Side-chain swaps in a minibinder against a phage repressor-like protein

The starting design is a helical minibinder of 67 residues that lays its first two helices against a bacteriophage CI repressor N-terminal domain-containing protein from Idiomarinaceae. All structures and outcomes here are computed predictions, untested by experiment.

Target sequence: MSKSKDIGLTIEQVLQYARVASGLTRDVDVANWLGLGKSALNNWRTRGTIPYKTLIPILLEKGISLDWFFASGKHLRVPETLLTHHLGKDLEERSIAYKGEPIQLSKVAETLQYIQAIFARHGVEANEANMQLFLTVYESLSIEPELRAVTLERMAATLEAHSES

Starting binder: SKKYRYVIKAVFDTLLEYYLKIKDKPDAERIFEKMKRALRALARLAREFGFDEFDDKIDALFELLSQ

Predicted starting complex, target first:
């Protein structure tokens, strides 16, 4: 049986990341840290498939970032539905208790609304690449609001000027 | 694609203009430290897009912000 869904990881890489996350080096110690028997780990190696159904709950329980574990070396994307869906809705009505903690959704929404307003003024498409770029600059200049505002406006004006590409 | 090259240039130019605006002001050094963080982020962005033509300019501005 081939792999069901491939995200570019091998079982060897998964086990390596588990060693990093646990701080343990021997396979038996890592399996014990995961709450698994030795035969379960050997079964994974034999099949060469990643046991996502088993791993995800364990990682969540231990507080290990699924992003770091499964998407290491990739840039995270804000889902388009989060970016566009919340613009016309009552965002403050929903304090989403993600991972059992209150999320500062109003601050996230304010940042996204700010950037979306700039996009709207300049006709910039709210795609993943543009949003990642603007969020990166926003965060890096968060302490200097005047410089941040000028920079983001010029970025949007530049994208507007080169939109045919 | 190519449009992001112009965006990286626009960000760099804005940081340079701001340096020139504030370099003689009394609290400039505090702001320079924050601008260095932005400049490091810009270097990372340029590398991610595969643009290497900004490296010398970024290094030069970083040196100016450090002295």
């Amino acid at each position: 049986m081939s792999k069901s869904k491939d995200i570019g990881l091998t079982i060897e890489q998964v086990l390596q990341y588990a060693r990093v996350a646990s701080g343990l080096t021997r396979d038996v110690d890592v399996a014990n840290w995961l709450g698994l028997g030795k035969s379960a780990l050997n079964n994974w190696r034999t099949r060469g498939t990643i046991p996502y159904k088993t791993l995800i709950p364990i990682l969540l329980e231990k507080g290990i970032s699924l992003d770091w574990f499964f998407a290491s070396g990739k840039h995270l994307r804000v889902p388009e539905t989060l970016l566009t869906h919340h613009l016309g809705k009552d965002l403050e009505e929903r304090s989403i208790a993600y991972k059992g903690e209150p999320i500062q959704l109003s601050k996230v929404a304010e940042t996204l609304q700010y950037i979306q307003a700039i996009f709207a003024r300049h006709g910039v498409e709210a795609n993943e690449a543009n949003m990642q770029l603007f969020l990166t600059v926003y965060e890096s200049l968060s302490i200097e609001p005047e410089l941040r505002a000028v920079t983001l406006e010029r970025m949007a004006a530049t994208l507007e000027a080169h939109s045919e590409s | 694609s190519k449009k992001y090259r112009y965006v990286i240039k626009a960000v760099f130019d804005t940081l340079l203009e701001y340096y020139l605006k504030i370099k003689d002001k009394p609290d400039a050094e505090r702001i320079f430290e924050k601008m260095k963080r932005a400049l490091r982020a810009l270097a990372r962005l340029a590398r991610e897009f595969g643009f290497d033509e900004f490296d010398d300019k970024i290094d030069a501005l970083f040196e100016l912000l450090s002295q």

Below, positions up to 67 are the binder's and those above 120 are the target's. On binder helix 1, Y4, V7 and V11 cover a largely nonpolar patch formed by L133, T151, M155, T158 and L159. Further along, L15 and Y18 meet L147, while E17 and K21 form salt bridges with R154 and E146. Helix 2 sets K34 against I143, A38 against L141, and L45 against L133 and T136. Each variant is made from, and compared with, the best design so far, called the baseline.

V11L, Y18R and L45Q together are strongly disfavored by the calculation, which finds no reliable placement for the binder. In the baseline, all three positions lie against nonpolar surface. Glutamine may be a poor cover for L133, and leucine may crowd T151 and M155, but the effects cannot be separated.

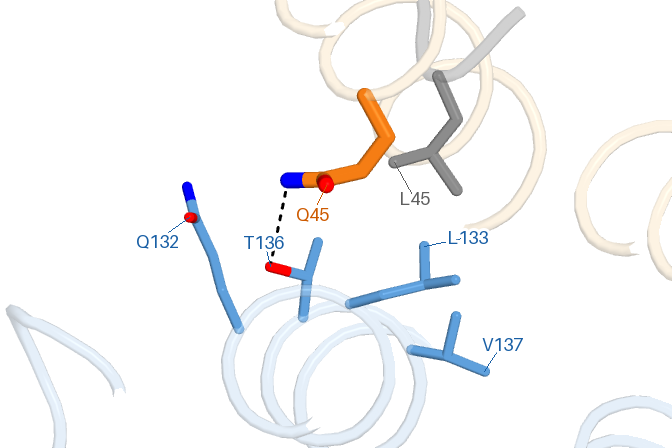
L45Q beside target L133, T136 and V137, with the old side chain gray, the new one orange and target residues blue. Here and below, any dashes link polar atoms that lie close in one sampled model; some don't hold up in repeat predictions, and the text doesn't count them.

With V11Q, K21H, M35A and E48S, the design is far less likely to bind, by the model, and its position is uncertain. M35 and E48 have little or no contact to lose. Likelier causes are a polar amide against M155 and loss of the lysine that pairs with E146.

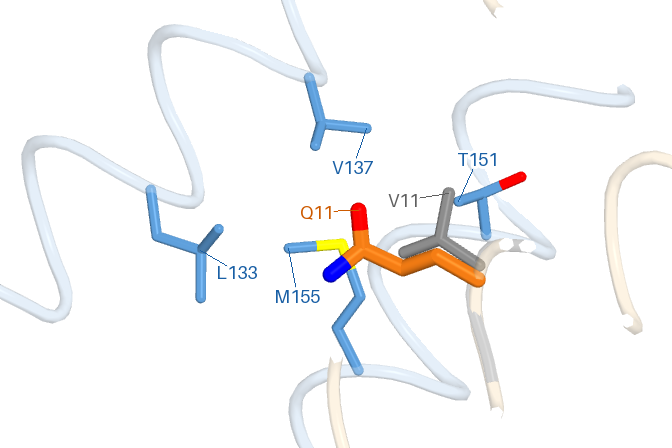
V11Q laid onto the baseline pose, near target T151 and M155.

Y6T, T14D, K34N and L45N are predicted to be very harmful as a set, leaving no dependable complex. T14 normally rests on T151 and hydrogen-bonds to R154. Aspartate complements arginine in charge but lacks threonine's methyl group, and the two asparagines probably weaken the packing of helix 2.

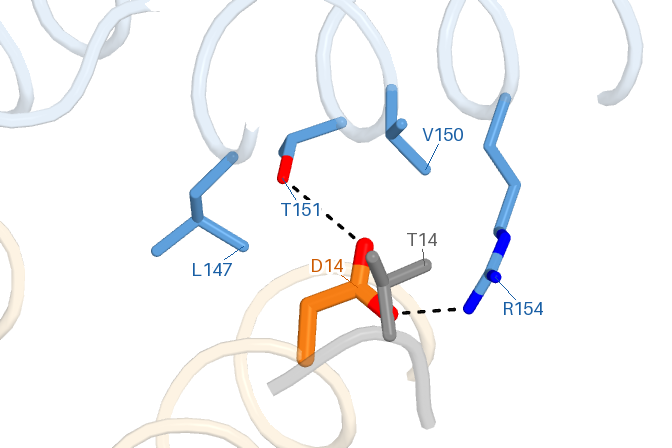
T14D with target V150, T151 and R154.

The variant carrying K3L, V7F and R44K is far inferior by the score and has no settled pose. V7 is enclosed by L133, M155, T158 and L159, so a phenyl ring plausibly does not fit. By comparison, K3 only leans on L159, and R44 has no lasting contact.

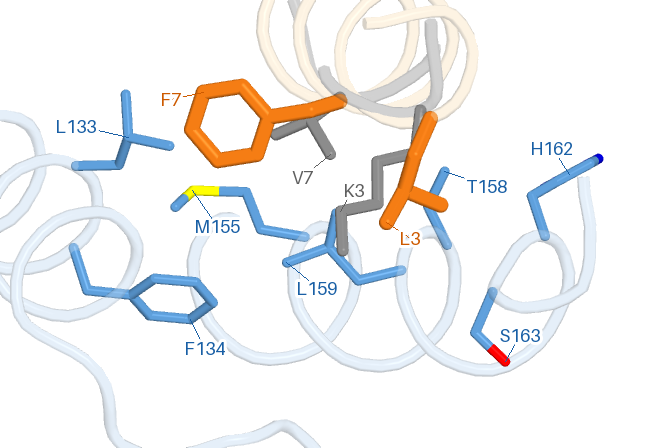
V7F and K3L among target L133, M155, T158 and L159.

The calculation heavily disfavors A10N, V11Q, L15F and Y18W, and cannot place this binder with confidence. The set brings polar groups toward T158 and M155 and two larger rings toward L147, which suggests both mismatched polarity and crowding.

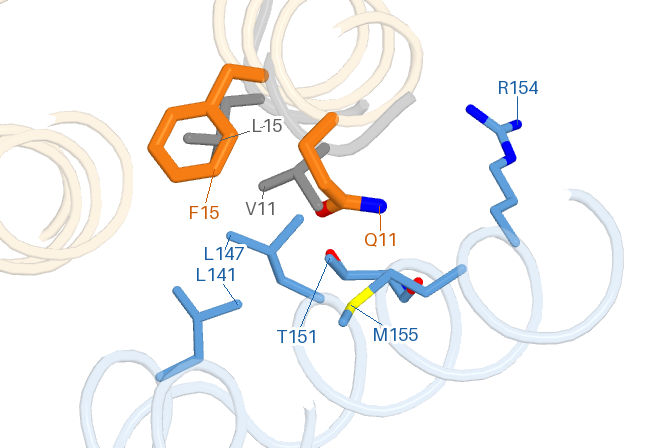
V11Q and L15F overlaid on the baseline pose, with target L147, T151 and M155.

Y4V, E17Y and A38S make binding much less likely, by the model, and no clear arrangement emerges. Valine cannot reproduce the hydrogen bond from Y4 to N130 and probably cannot span L133 and L159. Tyrosine at 17 also removes the charge that pairs with R154.

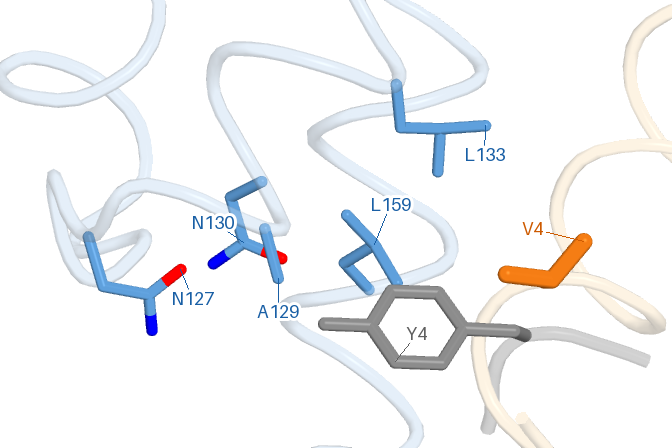
Y4V near target N130, L133 and L159.

Combining K3D, Y6W, E17N and K34R is predicted to do great harm, and the binding mode is unresolved. Asparagine cannot keep the salt bridge to R154, and aspartate offers L159 less carbon than lysine does. The larger side chains beside H162 and I143 may also contribute.

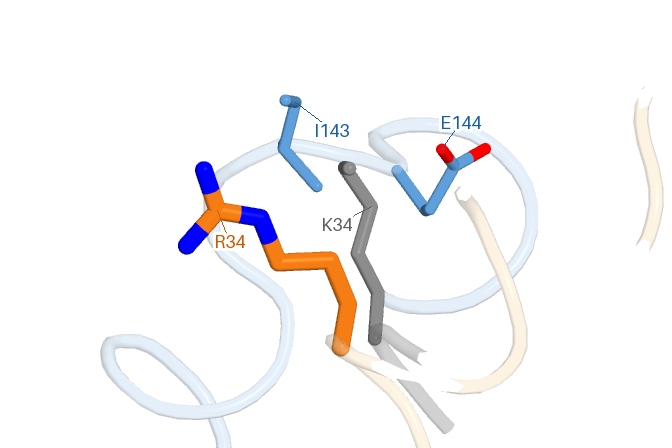
K34R beside target I143 and E144.

E17F, Y18F, M35Y and F49L give a design that is markedly inferior by the score, with no trustworthy pose. Y18F keeps a ring for L147, but E17F again deprives R154 of its acidic partner. M35 and F49 have little or no target contact, so replacing them might disturb the binder's own packing.

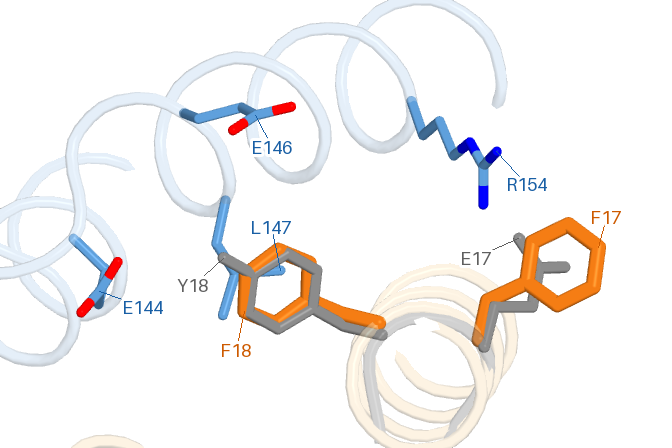
Y18F and E17F laid onto the baseline pose, with target E146, L147 and R154.

K3M, T14L, I31H and K34Y are sharply disfavored by the calculation, and the binder's placement is unreliable. Leucine lacks the hydroxyl that T14 offers R154. The new rings at 31 and 34 may also fit poorly against the target loop containing I143 and E144.

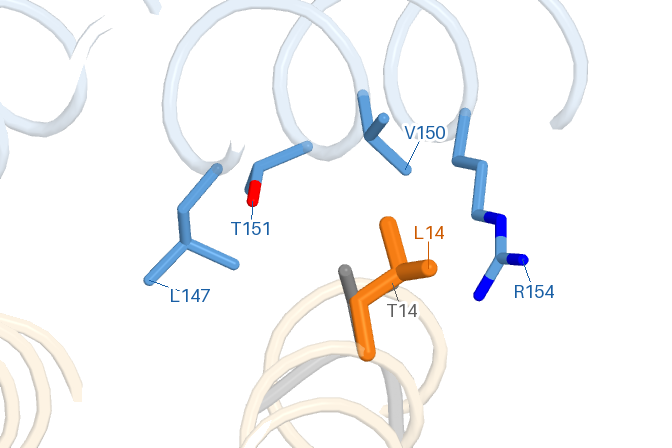
T14L overlaid on the baseline pose, near target T151 and R154.

A38S, F49Y and K57M together are predicted to be helpful, and all three enter the new baseline. S38 still lies against L141, Y49 reaches L133 where phenylalanine had no steady contact, and position 57 stays off the interface. Elsewhere, L45 lets go of L133, while Y4 gains packing against A129 and hydrogen bonds to the backbone of A129 and N130. A better fit around this target helix may explain the gain, though no single swap can be credited.

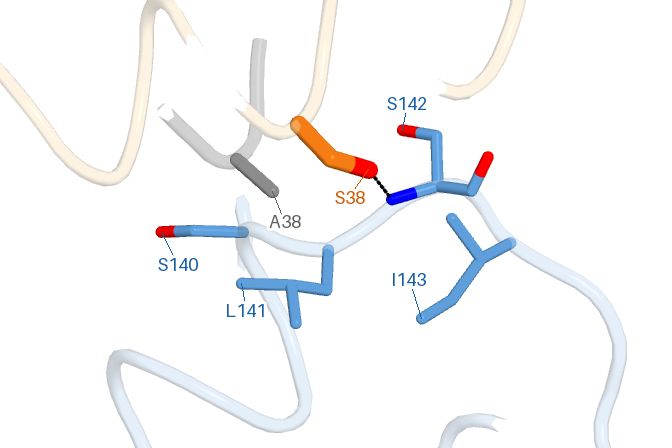
A38S beside target S140, L141, S142 and I143.

Against this baseline, L15E, E17D and M35F are inferior by the score. D17 keeps the R154 salt bridge, and position 35 has no steady contact either way. E15, like the leucine, only grazes the target, but it puts a charge near L141, I143 and L147, which may be costly. Y18 gains contacts with E144 and E146, while Y4 loses its bond to A129.

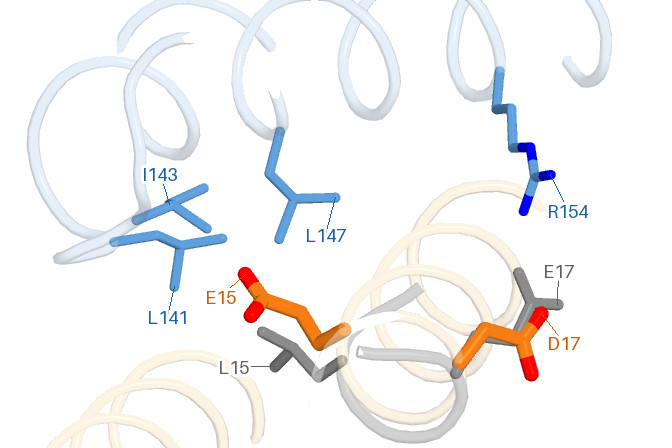
L15E and E17D near target L141, L147 and R154, with the old binder laid onto the new pose.

A binder with V11D, E17D, Y18L and L45K is far less likely to bind, by the model, and takes up no definite position. Charges replace the nonpolar side chains facing M155 and T136. Stripping water from those charges is probably expensive, and L147 loses its aromatic partner too.

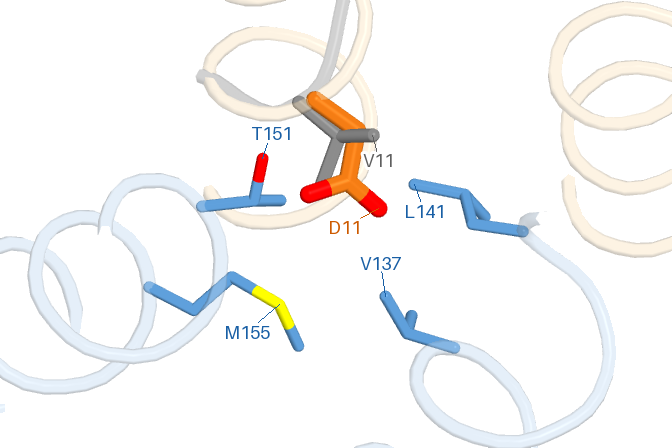
V11D laid onto the baseline pose, among target V137, L141, T151 and M155.

Y4M, D13E, T14L and Y18A are predicted to be severely harmful, with no credible complex to inspect. Methionine cannot make the tyrosine's hydrogen bonds to A129 and N130, leucine cannot make the threonine's to R154, and alanine offers L147 little surface. These losses probably add up.

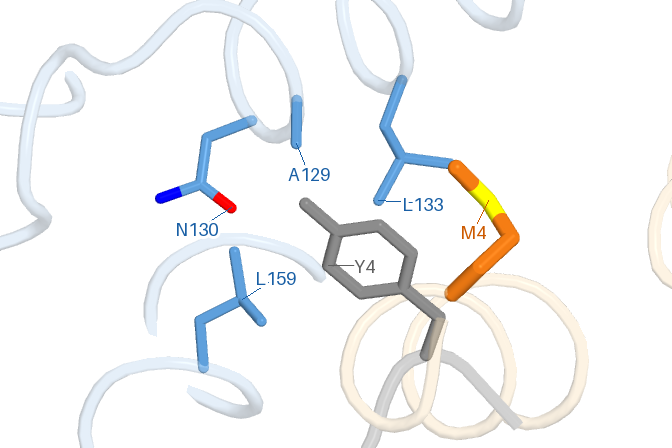
Y4M overlaid on the baseline pose, with target A129, N130, L133 and L159.

The calculation disfavors K3E, D13N, R37K and L45A. E3 still lies on L159, but A45 only brushes T136, and the faint contacts of positions 13 and 37 disappear. The binder shifts, and E144 trades a salt bridge with K34 for a hydrogen bond with Y18. Losing the bulk of L45 may be what lets helix 2 move.

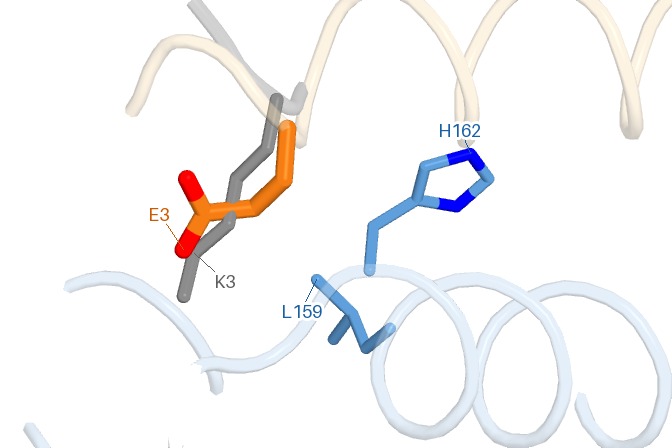
K3E next to target L159 and H162.

K3R, Y18Q and S38D are probably inferior by the score, so the baseline stands. R3 reaches H162 as well as L159, and Q18 stays on L147. D38 keeps L141 and adds packing against I143 and hydrogen bonds to S142. These added contacts do not explain the outcome.

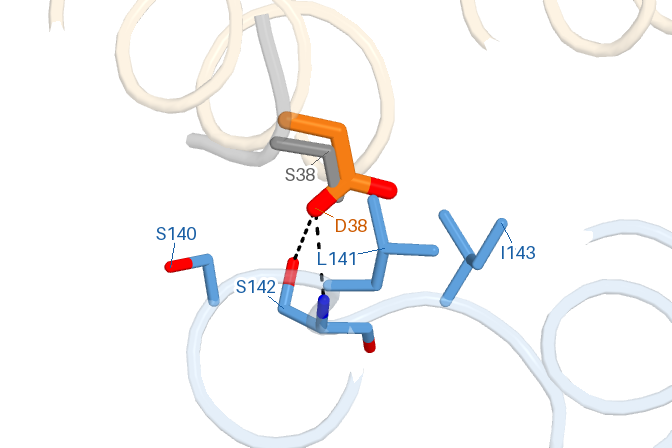
S38D with target L141, S142 and I143.

K3R, Y6R, Y18E and S38A leave the design much less likely to bind, by the model. R6 gains a hydrogen bond to H162, but R3 and A38 only skim L159 and L141, and the salt bridge from K34 to E144 is lost. E18 still touches L147, though its charge may be unwelcome so close to E144 and E146.

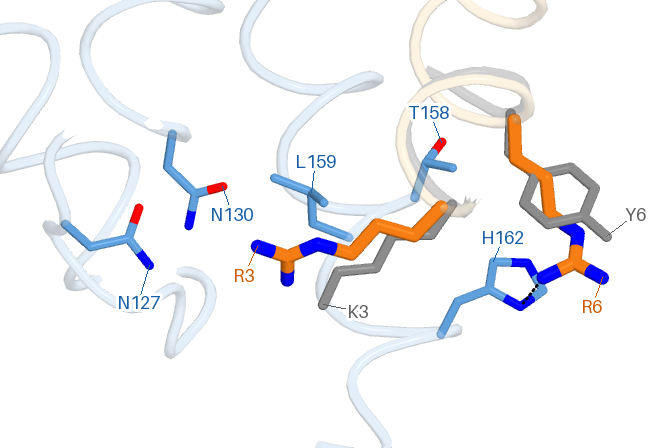
K3R and Y6R near target N130, L159 and H162.

K2E, Y6D, L15Q and R44K are favored by the calculation and are carried forward. D6 keeps the contact with H162 and adds a hydrogen bond to it. Where leucine barely reached the target, Q15 rests on L147 and hydrogen-bonds to T151. Positions 2 and 44 stay off the interface, so the new bonds are a plausible, though unisolated, source of the gain. K3, T14 and R37 also pick up H162, V150 and I143 respectively, while the Y4 bond to A129 and the K34 salt bridge are lost.

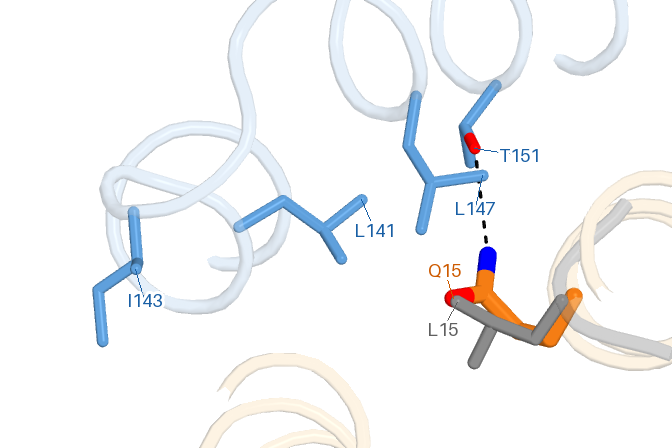
L15Q among target L141, I143, L147 and T151.

The best design overall carries K2E, Y6D, L15Q, A38S, R44K, F49Y and K57M. It is far superior to the start by the score, and its interface is predicted with confidence.

Final binder: SEKYRDVIKAVFDTQLEYYLKIKDKPDAERIFEKMKRSLRALAKLAREYGFDEFDDMIDALFELLSQ

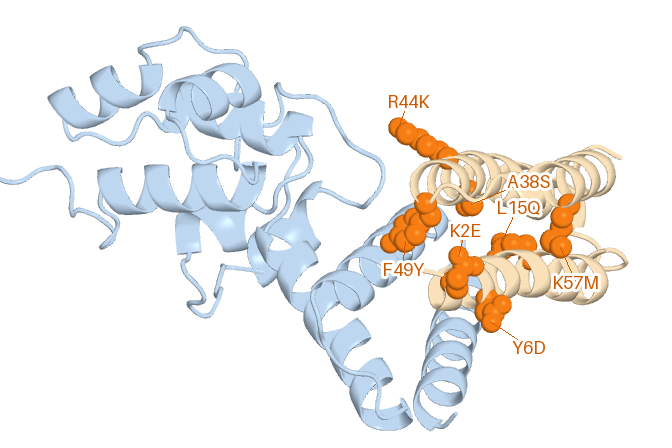
The final complex, with the target pale blue, the binder pale orange and side chains that differ from the start as orange spheres.

Against this target, the predictions favor compact valines at binder positions 7 and 11 over M155, flanked by a tyrosine at 4 that bonds to N130 and a threonine at 14 against T151. They also favor keeping Y18 on L147, an acid at 17 for R154, and a base at 21 for E146. On helix 2, the preferred design covers L133 with L45 and Y49. Polar side chains appear to suit positions with a hydrogen-bond partner in reach: D6 with H162, Q15 with T151, and S38 with the backbone of S140.

The predictions disfavor variants that enlarge 7 or 11, put polar or charged groups at 11 or 45, shrink 45, remove the acid at 17, or replace Y4, T14 or Y18. Since every swap comes in company with others, these preferences are inferences from combinations.